# Antibody Fv against a PemK/MazF family toxin: replacement trials

The target was a type II toxin-antitoxin system toxin of the PemK/MazF family, from Sphingomonadales; the chain used may be one domain of a longer protein. Toxins of this family typically act by cutting RNA. The binder was an antibody Fv, made of a heavy and a light variable domain. Nobody measured binding here: the structures and the effects of every replacement came from a structure prediction model.

Target sequence: MTVFEPGAIVHAPFPHVERAVIVRRPALILATFDTQDTGIGPLAWALMITNAARPAWRGDVLIPDAESIGLLIPSKVRTAKVTTIATGDAIRIGRLDGRVWTEVRSIVLDALDIC

Starting binder: VH: DVQLQESGPSLVKPSQTLSLTCSVTGDLITNQGWSWIRKFPGNRLEYMGFVDNPRNTFYNPSLKSRISITRDTSKNQYYLDLNSVTTEDTATYYCANYQLVYWGQGTLVTVSA VL: DIVLTQSPATLSVTPGNSVSLSCRASQSIENDLHWYQQKSHESPRLLIKYASYRNSGIPSRFSGSGSGTDFTLSINSVETEDFGMYFCQQDFSLNYTFGGGTKLEIK

The two are predicted to dock like this:
């Protein structure tokens, strides 16, 4: 059973919005949940990681030096794009820097109205 | 920086199992997935598969019945086992990380009677 | 499998001239196309990531373009150190595949 710590960066499968295919994209793990006795493997809440060059959304967090932490291109965390992934199909590629992780967590907590 | 080094026999007889080791330095093997790739005579590259953990592996369908990729976290190594080899398995074998950014130097394995 | 077809198979060039190498995918792979250089007796060297992003330490004379099914690696003002094999590779699917390669050689 694969469990990822908060702040892990994974390469995970997602349905493609326009084609009947599965694509693999980077995502930042927020939390992993045990789904014992459901027949479904462990799940995680994750934030999408996208190309830093995409138009800015409120709450996007740039990842400095993305290549040093396993991202192949300039990247940002899109905190507004939360999703559920099956961790059994995810492959670890890195881990978010402590300062960037703290910033992301702060934005998520603020969005949940937790002060 | 991550460094990878292949090791194992350079000569294997037909029908035997080809077994290679990749030693990883500069990172913990648990921090990402790890791949095997081979290059045939004539410059054709073939992705063989990856391991992330024992339950999270991928094998090229053309090799699926013959291939196993495993790791040993205590030694910071991962392994290729290719069963029932033939002369067509003669190739240079490379280890690499999952995203194919860091590569070993490669090891030539010849399958010959 | 996603087939990557590289052309030409061999490209002869005089140093100082510019060249373009083609890679065509059998289906759309969006931007999930990477370019590698491999010189004799060396391991592959990542040049271009996601169609257009130069890997760290790669000279600016290398550039990549394209999306979907048609991709191009361009080398402006080829230098003698650039001769060797060039491969495209896709990771759109877990079964990564490579093109057949283009040999860049001195004219």
């Amino acid at each position: 059973m694969t469990v990822f710590e908060p702040g892990a960066i994974v390469h995970a499968p997602f349905p493609h919005v326009e084609r009947a295919v599965i694509v693999r994209r980077p995502a930042l793990i927020l939390a992993t949940f045990d789904t014992q006795d459901t027949g479904i493997g462990p799940l995680a809440w994750a934030l999408m990681i996208t190309n830093a060059a995409r138009p800015a959304w409120r709450g996007d967090v740039l990842i400095p030096d993305a290549e040093s932490i396993g991202l192949l291109i300039p990247s940002k965390v899109r905190t507004a794009k939360v999703t559920t992934i099956a961790t059994g199909d995810a492959i670890r590629i890195g881990r978010l820097d402590g300062r960037v992780w703290t910033e992301v967590r702060s934005i998520v907590l603020d969005a949940l109205d937790i002060c | 920086d991550v460094q990878l080094q292949e090791s194992g026999p350079s000569l294997v007889k037909p029908s035997q199992t080809l077994s290679l080791t990749c030693s990883v330095t500069g990172d913990l093997i648990t921090n990402q997935g790890w791949s095997w790739i081979r290059k045939f005579p004539g410059n054709r590259l073939e992705y063989m598969g990856f391991v992330d953990n024992p339950r999270n592996t991928f094998y090229n369908p053309s090799l699926k019945s013959r291939i196993s990729i495993t790791r040993d976290t205590s030694k910071n190594q991962y392994y290729l086992d290719l069963n029932s080899v033939t002369t067509e398995d003669t190739a240079t074998y490379y280890c690499a990380n999952y995203q194919l950014v860091y590569w070993g130097q490669g090891t030539l394995v010849t399958v010959s009677a | 499998d996603i087939v990557l077809t590289q052309s030409p198979a061999t490209l002869s060039v005089t140093p100082g001239n510019s060249v373009s190498l083609s890679c065509r995918a059998s289906q759309s792979i969006e931007n999930d196309l990477h370019w590698y250089q491999q010189k004799s007796h060396e391991s592959p060297r990542l040049l271009i990531k996601y169609a257009s992003y130069r890997n760290s330490g790669i000279p600016s004379r290398f550039s990549g373009s394209g999306s979907g099914t048609d991709f191009t690696l361009s080398i402006n003002s080829v230098e003698t150190e650039d001769f060797g094999m060039y491969f495209c590779q896709q990771d759109f699917s877990l079964n990564y595949t490579f093109g057949g390669g283009t040999k860049l050689e001195i004219k």

Residues are numbered sequentially along each chain as shown, not by an antibody scheme.

The site combined greasy and charged surface. Target strands supplied H11, V21 to R25, N51 and I91 to R95, and nearby loops supplied T2 to F4, R19, A90 and the stretch from G70 to P74. E67 lay on a helix. In the starting model, the heavy chain sat mainly over H11, A90, I91 and I93, while the light chain covered R19, R25, N51, E67 and the L72 to P74 loop. Each trial below is compared with the parent, meaning the running best design at that point.

## 1. Light K49L

The replacement was light K49L, in the framework just before CDR-L2. Bottom line on light K49L: much poorer predicted binding. The parent stayed as it was.

Light K49 had formed a salt bridge with target E67, hydrogen-bonded to the backbone of L72 and lain against the L72 side chain. With leucine, the model no longer settled on a reliable placement, so no new contacts could be read. Leucine is greasy but uncharged, so the likely loss was the charge pairing with E67.

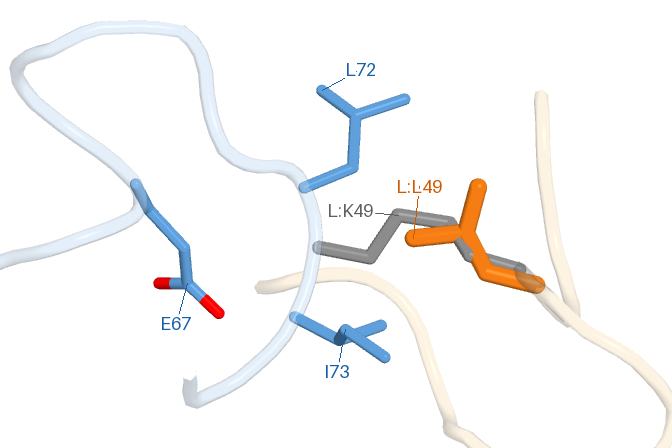
Light K49L with target residues E67, L72 and I73; the old side chain is gray, the new one orange and the target blue. These views use one predicted model apiece and draw its polar contacts as dashes; only those that persist from model to model count as bonds in the text.

## 2. Heavy D52N + heavy N53S

The replacements were heavy D52N and heavy N53S, neighbors in CDR-H2. If heavy D52N + heavy N53S is introduced into the binder, binding to the target is predicted to improve. Both were carried forward in the new parent.

Heavy D52 had rested against target I91. N52 kept that contact and added a hydrogen bond to the backbone of A90. Position 53 made only slight contact with T2 before and after. Elsewhere, light Q27 gained a hydrogen bond to R19. The new bond at N52 probably helped, but the two replacements were not tested apart.

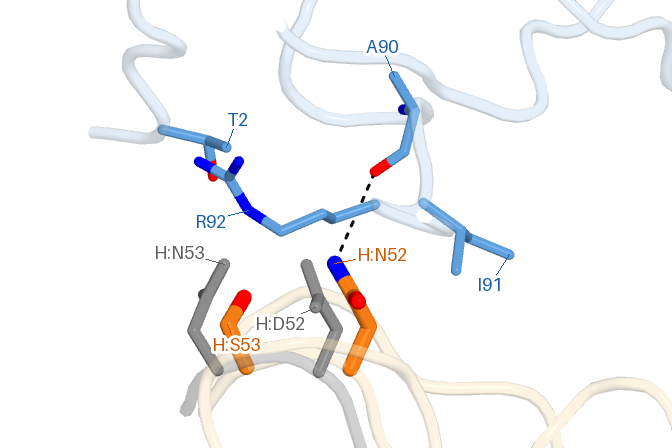
Heavy D52N + heavy N53S with target residues T2, A90, I91 and R92.

## 3. Heavy N56W + light Y50W + light Y53L

The replacements were heavy N56W in CDR-H2, and light Y50W and light Y53L in CDR-L2. Regarding the target, the heavy N56W + light Y50W + light Y53L variant was predicted to be a far worse binder than the parent, which was kept.

Heavy N56 had hydrogen-bonded to the backbone of target A90. Light Y50 had covered L72 and I73, and light Y53 had bonded to N51 while resting on I73 and P74. The variant's pose was too uncertain to show what replaced these contacts. Leucine cannot make the hydrogen bond that light Y53 made to N51, a plausible part of the loss, though the blame cannot be divided among the three.

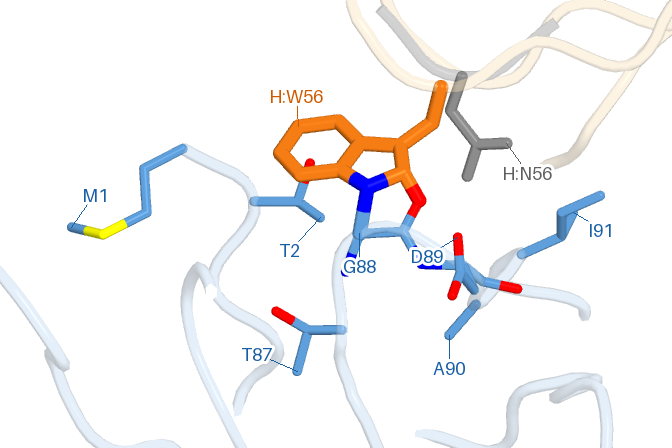
Heavy N56W with target residues M1, T2, T87, G88, D89, A90 and I91.

## 4. Light Y53S

The replacement was light Y53S, in CDR-L2. Bottom line on light Y53S: much poorer predicted binding. The parent was unchanged.

This trial tested position 53 alone. The tyrosine had joined a hydrogen bond to target N51 with broad contact on I73 and P74. Serine keeps a hydroxyl but has no ring, and the model found no dependable pose for it. The inference is that the small side chain left too little surface against the I73 and P74 loop.

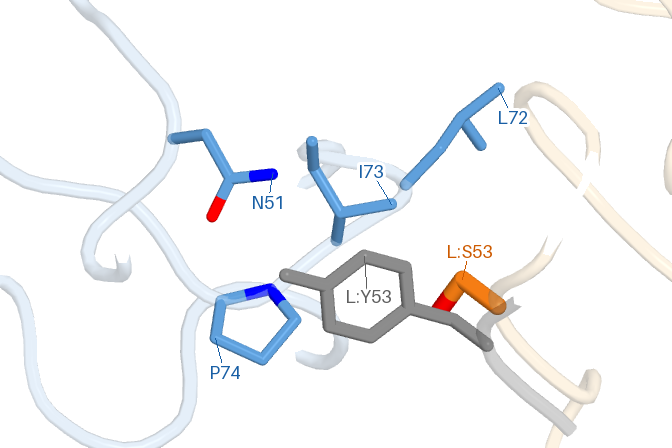
Light Y53S with target residues N51, L72, I73 and P74.

## 5. Heavy Y98K + heavy V101P

The replacements were heavy Y98K and heavy V101P, both in CDR-H3. If heavy Y98K + heavy V101P is introduced into the binder, binding to the target is predicted to weaken greatly. Neither was carried forward.

Heavy Y98 had hydrogen-bonded to target H11 and covered H11, I91 and I93. Heavy V101 had only grazed L72. The prediction gave no trustworthy arrangement for the pair. Lysine has no aromatic ring to spread over the two isoleucines, which may explain part of the loss; the share due to proline is unknown.

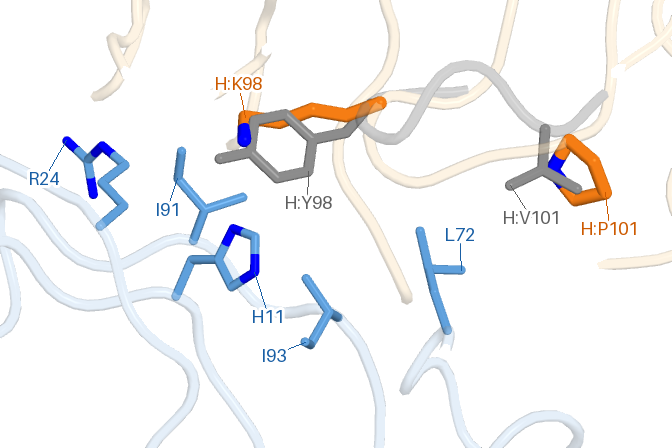
Heavy Y98K + heavy V101P, laid onto the earlier design's pose, with target residues H11, R24, L72, I91 and I93.

## 6. Heavy N31K + heavy N52Y + heavy Y98L

The replacements were heavy N31K in CDR-H1, heavy N52Y in CDR-H2 and heavy Y98L in CDR-H3. Regarding the target, the heavy N31K + heavy N52Y + heavy Y98L variant was predicted to be a far worse binder than the parent, which remained in place.

Heavy N31 had made slight contact with target R92 and I93. N52 had held the A90 backbone and rested on I91, and Y98 had engaged H11, I91 and I93. None of the new side chains could be placed with confidence. Leucine at 98 is greasy but cannot replace the tyrosine's hydrogen bond to H11, one possible cause among three changes.

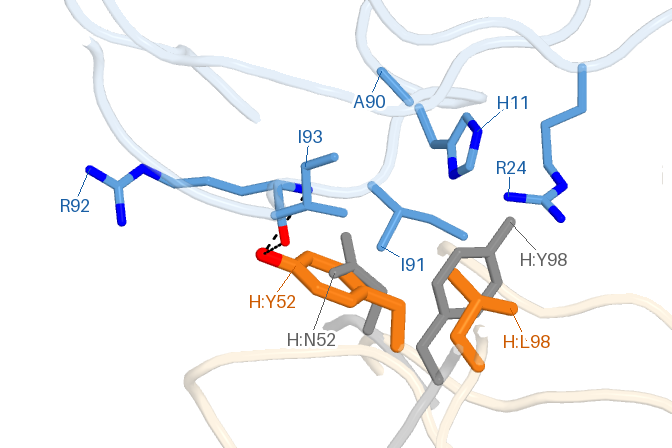
Heavy Y98L + heavy N52Y with target residues H11, R24, A90, I91, R92 and I93.

## 7. Heavy F50G + heavy Y98D + heavy Q99Y

The replacements were heavy F50G in CDR-H2, and heavy Y98D and heavy Q99Y in CDR-H3. Bottom line on heavy F50G + heavy Y98D + heavy Q99Y: much poorer predicted binding. The parent stood.

Heavy F50 had covered target I91, Y98 had bonded to H11 and covered I91 and I93, and Q99 had lain on L72. The model became unsure of the whole arrangement. Glycine and aspartate together removed two aromatic side chains from the isoleucine patch, a likely contributor, but the trial did not separate the three effects.

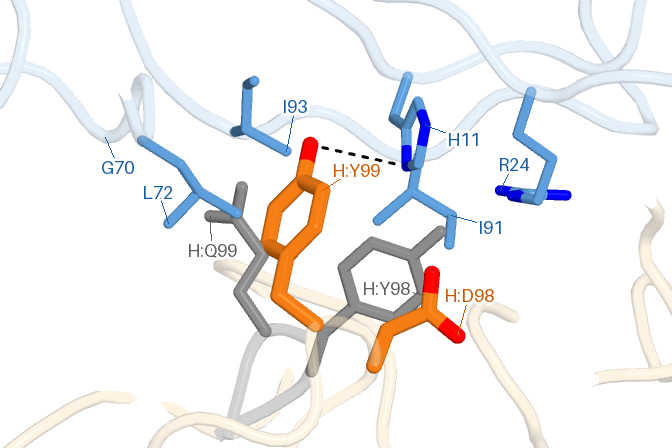
Heavy Y98D + heavy Q99Y with target residues H11, R24, G70, L72, I91 and I93.

## 8. Heavy N52D + heavy Y98W + heavy V101I

The replacements were heavy N52D in CDR-H2, and heavy Y98W and heavy V101I in CDR-H3. If heavy N52D + heavy Y98W + heavy V101I is introduced into the binder, binding to the target is predicted to weaken greatly. The parent was retained.

N52D restored the starting residue at a position where N52 had bonded to the backbone of target A90. V101 had made only slight contact with L72. Y98 had bonded to H11 and covered both isoleucines. No firm pose emerged for the variant. Tryptophan keeps an aromatic surface but is bulkier and has no hydroxyl, so it may have fitted poorly, although the other two changes could also have contributed.

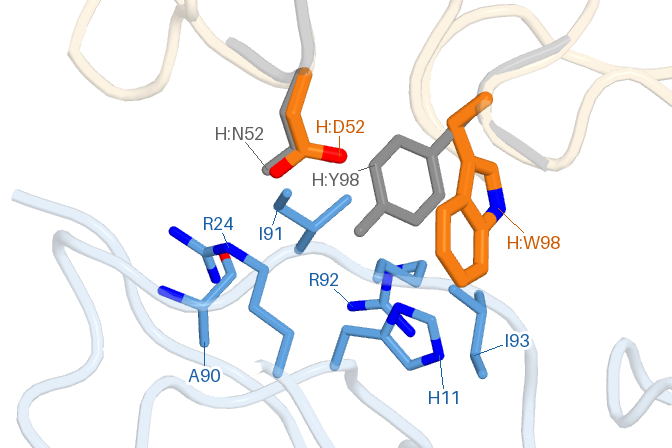
Heavy Y98W + heavy N52D, laid onto the earlier design's pose, with target residues H11, R24, A90, I91, R92 and I93.

## 9. Light E30R + light Y53D + light N55R

The replacements were light E30R in CDR-L1, and light Y53D and light N55R in CDR-L2. Regarding the target, the light E30R + light Y53D + light N55R variant was predicted to be a far worse binder than the parent. None of the three was kept.

Light E30 had hydrogen-bonded to target H16 and formed a salt bridge with R25. Y53 had held N51, I73 and P74, and N55 had just reached E67. The new contacts could not be read reliably. Arginine at 30 would have put positive charge near R25, and that repulsion is a reasonable suspect, but not an isolated one.

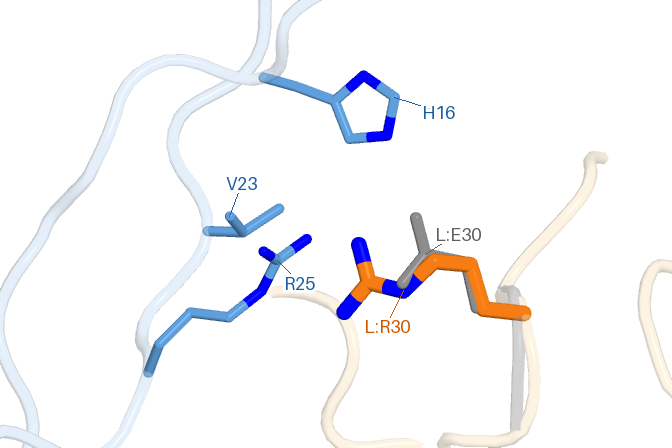
Light E30R, laid onto the earlier design's pose, with target residues H16, V23 and R25.

## 10. Light E30L

The replacement was light E30L, in CDR-L1. Bottom line on light E30L: improved predicted binding. The leucine was carried forward in the new parent.

The glutamate's hydrogen bond to target H16 and salt bridge with R25 disappeared, and L30 lay against R19 instead. Hydrogen bonds from heavy N52 to the A90 backbone, from light Q27 to R19 and from the light S28 backbone to R19 were also lost. The contacts therefore do not explain the gain.

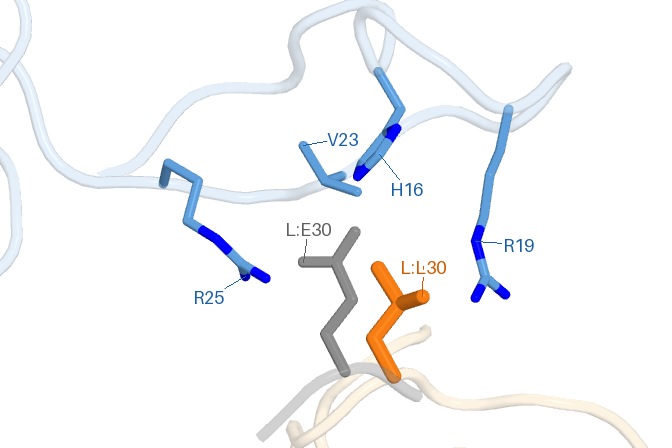
Light E30L with target residues H16, R19, V23 and R25.

## 11. Heavy L28S + heavy G33A + light D91S

The replacements were heavy L28S and heavy G33A in CDR-H1, and light D91S in CDR-L3. If heavy L28S + heavy G33A + light D91S is introduced into the binder, binding to the target is predicted to improve. All three entered the new parent.

Heavy 28 and light 91 had no steady contact with the target before or after. Heavy G33 had only grazed R92, whereas A33 formed a backbone-to-backbone hydrogen bond with it. Heavy N31 gained a similar bond with G94, and N52 regained its bond to the A90 backbone. N56 exchanged its A90 backbone bond for one to T2. The added polar contacts may account for the gain, but no single replacement can claim it.

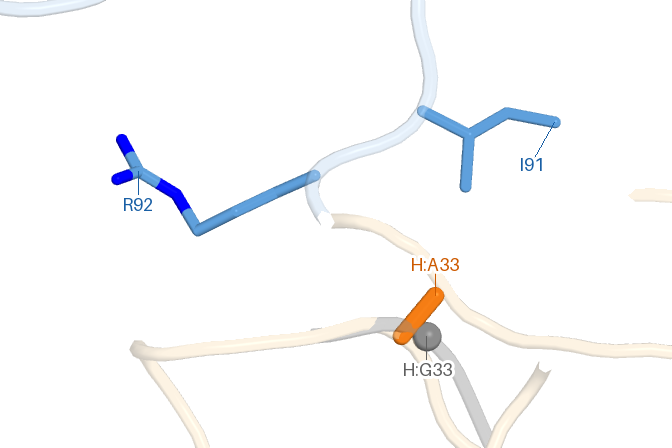
Heavy G33A with target residues I91 and R92.

## 12. Heavy R55E + heavy T57P + light N95L

The replacements were heavy R55E and heavy T57P in CDR-H2, and light N95L in CDR-L3. Regarding the target, the heavy R55E + heavy T57P + light N95L variant was predicted to be a better binder than the parent. It took over as parent with all three replacements.

None of the three positions steadily touched the target, before or after. Their neighbors did change: heavy P54 came to rest on T2 and F4, and the S53 backbone hydrogen-bonded to R92. Heavy N56 lost its bond to T2, and light L94 lost its contact with R24. The extra greasy contact at P54 may have helped, but the cause remains unresolved.

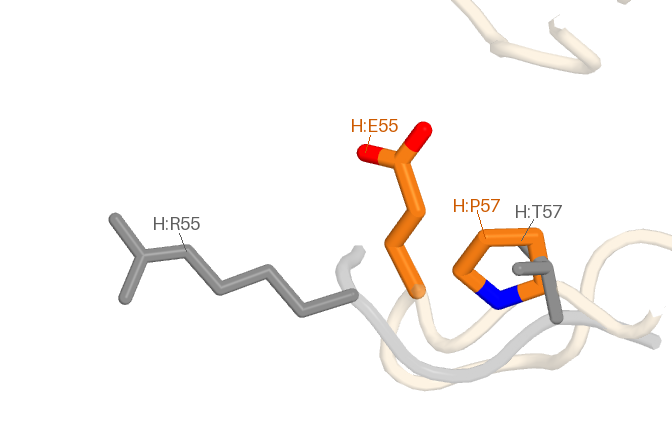
Heavy R55E + heavy T57P, with the old binder laid onto the new pose; no target residue is close enough to be drawn.

## 13. Heavy Y98R

The replacement was heavy Y98R, in CDR-H3. Bottom line on heavy Y98R: much poorer predicted binding. The parent was kept.

This trial tested position 98 by itself. Y98 had still been hydrogen-bonded to target H11 and spread over H11, I91 and I93. With arginine, the predicted complex lost its definition. Arginine is long and charged, and probably a poor substitute for an aromatic ring against two isoleucines.

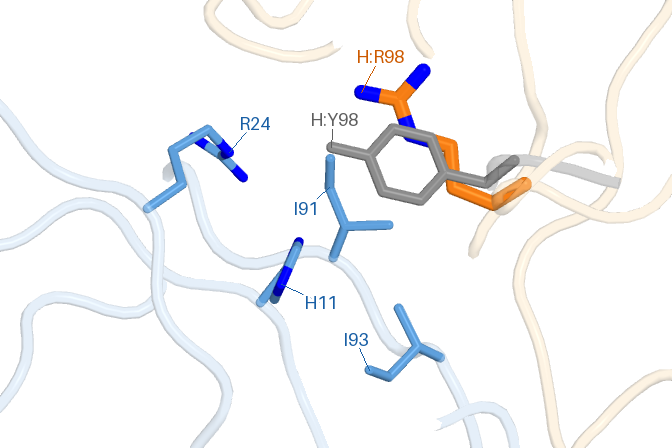
Heavy Y98R with target residues H11, R24, I91 and I93.

## 14. Heavy Q32L + heavy F50I + light Y53V

The replacements were heavy Q32L in CDR-H1, heavy F50I in CDR-H2 and light Y53V in CDR-L2. If heavy Q32L + heavy F50I + light Y53V is introduced into the binder, binding to the target is predicted to weaken greatly. The parent did not change.

Here the contacts could be read. Heavy L32 still met target I93, and I50 still met I91. Light V53 kept I73 but lost the hydrogen bond to N51 and the contact with P74. Heavy A33 and S53 lost their bonds to R92, and P54 lost F4, while N31 gained contact with R92. Valine's small, nonpolar side chain probably contributed at position 53, without accounting for the whole drop.

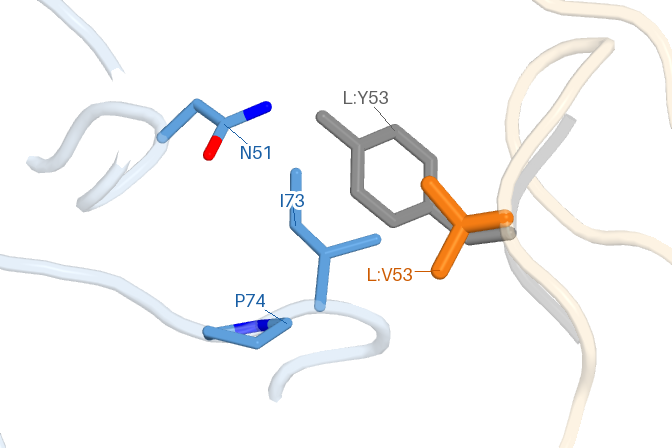
Light Y53V with target residues N51, I73 and P74.

## 15. Heavy A33G + heavy V101S + light D32N

The replacements were heavy A33G in CDR-H1, heavy V101S in CDR-H3 and light D32N in CDR-L1. Regarding the target, the heavy A33G + heavy V101S + light D32N variant was predicted to be a worse binder than the parent, which was retained.

Heavy G33 kept the backbone bond to target R92, and S101 grazed L72 as valine had. Light D32 had formed a salt bridge with R25, while N32 made no steady contact. Heavy Y98 also lost its contact with H11, and light Y50 lost I73, though light L94 regained R24. Asparagine is uncharged, so losing the pairing with R25 is the most visible likely cause, though not a proven one.

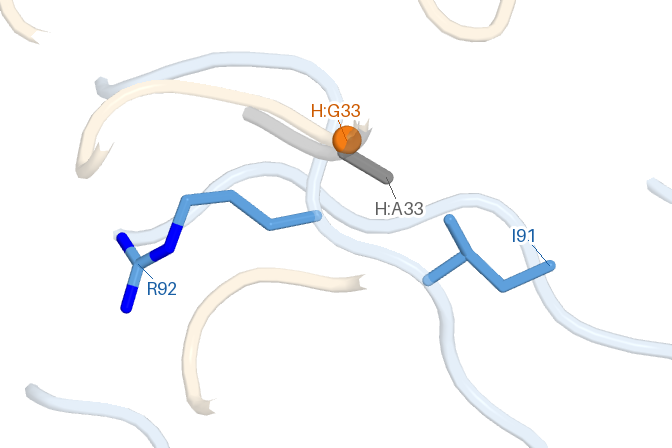
Heavy A33G with target residues I91 and R92.

## The final design

The best design was the parent established in trial 12, predicted to bind far better than the start. It carried heavy L28S, G33A, D52N, N53S, R55E and T57P, and light E30L, D91S and N95L.

Final binder: VH: DVQLQESGPSLVKPSQTLSLTCSVTGDSITNQAWSWIRKFPGNRLEYMGFVNSPENPFYNPSLKSRISITRDTSKNQYYLDLNSVTTEDTATYYCANYQLVYWGQGTLVTVSA VL: DIVLTQSPATLSVTPGNSVSLSCRASQSILNDLHWYQQKSHESPRLLIKYASYRNSGIPSRFSGSGSGTDFTLSINSVETEDFGMYFCQQSFSLLYTFGGGTKLEIK

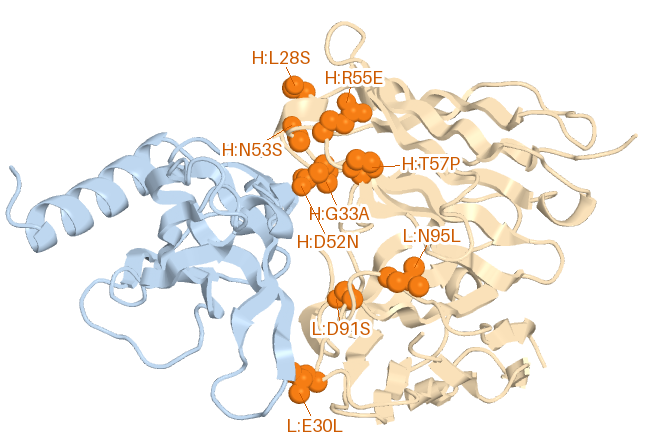
The whole final complex, with the target pale blue, the binder pale orange and the side chains that differ from the start shown as orange spheres.

## What this target wants from a binder

The predictions favored a tyrosine at heavy 98, bonded to target H11 and spread over I91 and I93. Lysine, leucine, aspartate, tryptophan and arginine all coincided with large predicted losses; only arginine was tested alone. Light 53 also favored tyrosine, which reached N51, I73 and P74. Serine failed there by itself, and leucine, aspartate and valine did so in combinations.

Light 49 favored a positive side chain facing E67, since leucine alone was predicted to be much worse. At light 32, a negative charge facing R25 looked useful, but its loss was tested only alongside other changes. Light 30 favored leucine over glutamate, for reasons the contacts did not reveal; arginine there appeared only in a losing combination.

In CDR-H2, the predictions were consistent with asparagine at heavy 52, bonding to the A90 backbone, and an aromatic side chain at heavy 50 over I91, though neither was isolated. Changes with no direct target contact also accompanied gains, so residues away from the interface deserve testing. Above all, the predictions advise against giving up the two tyrosines or the lysine.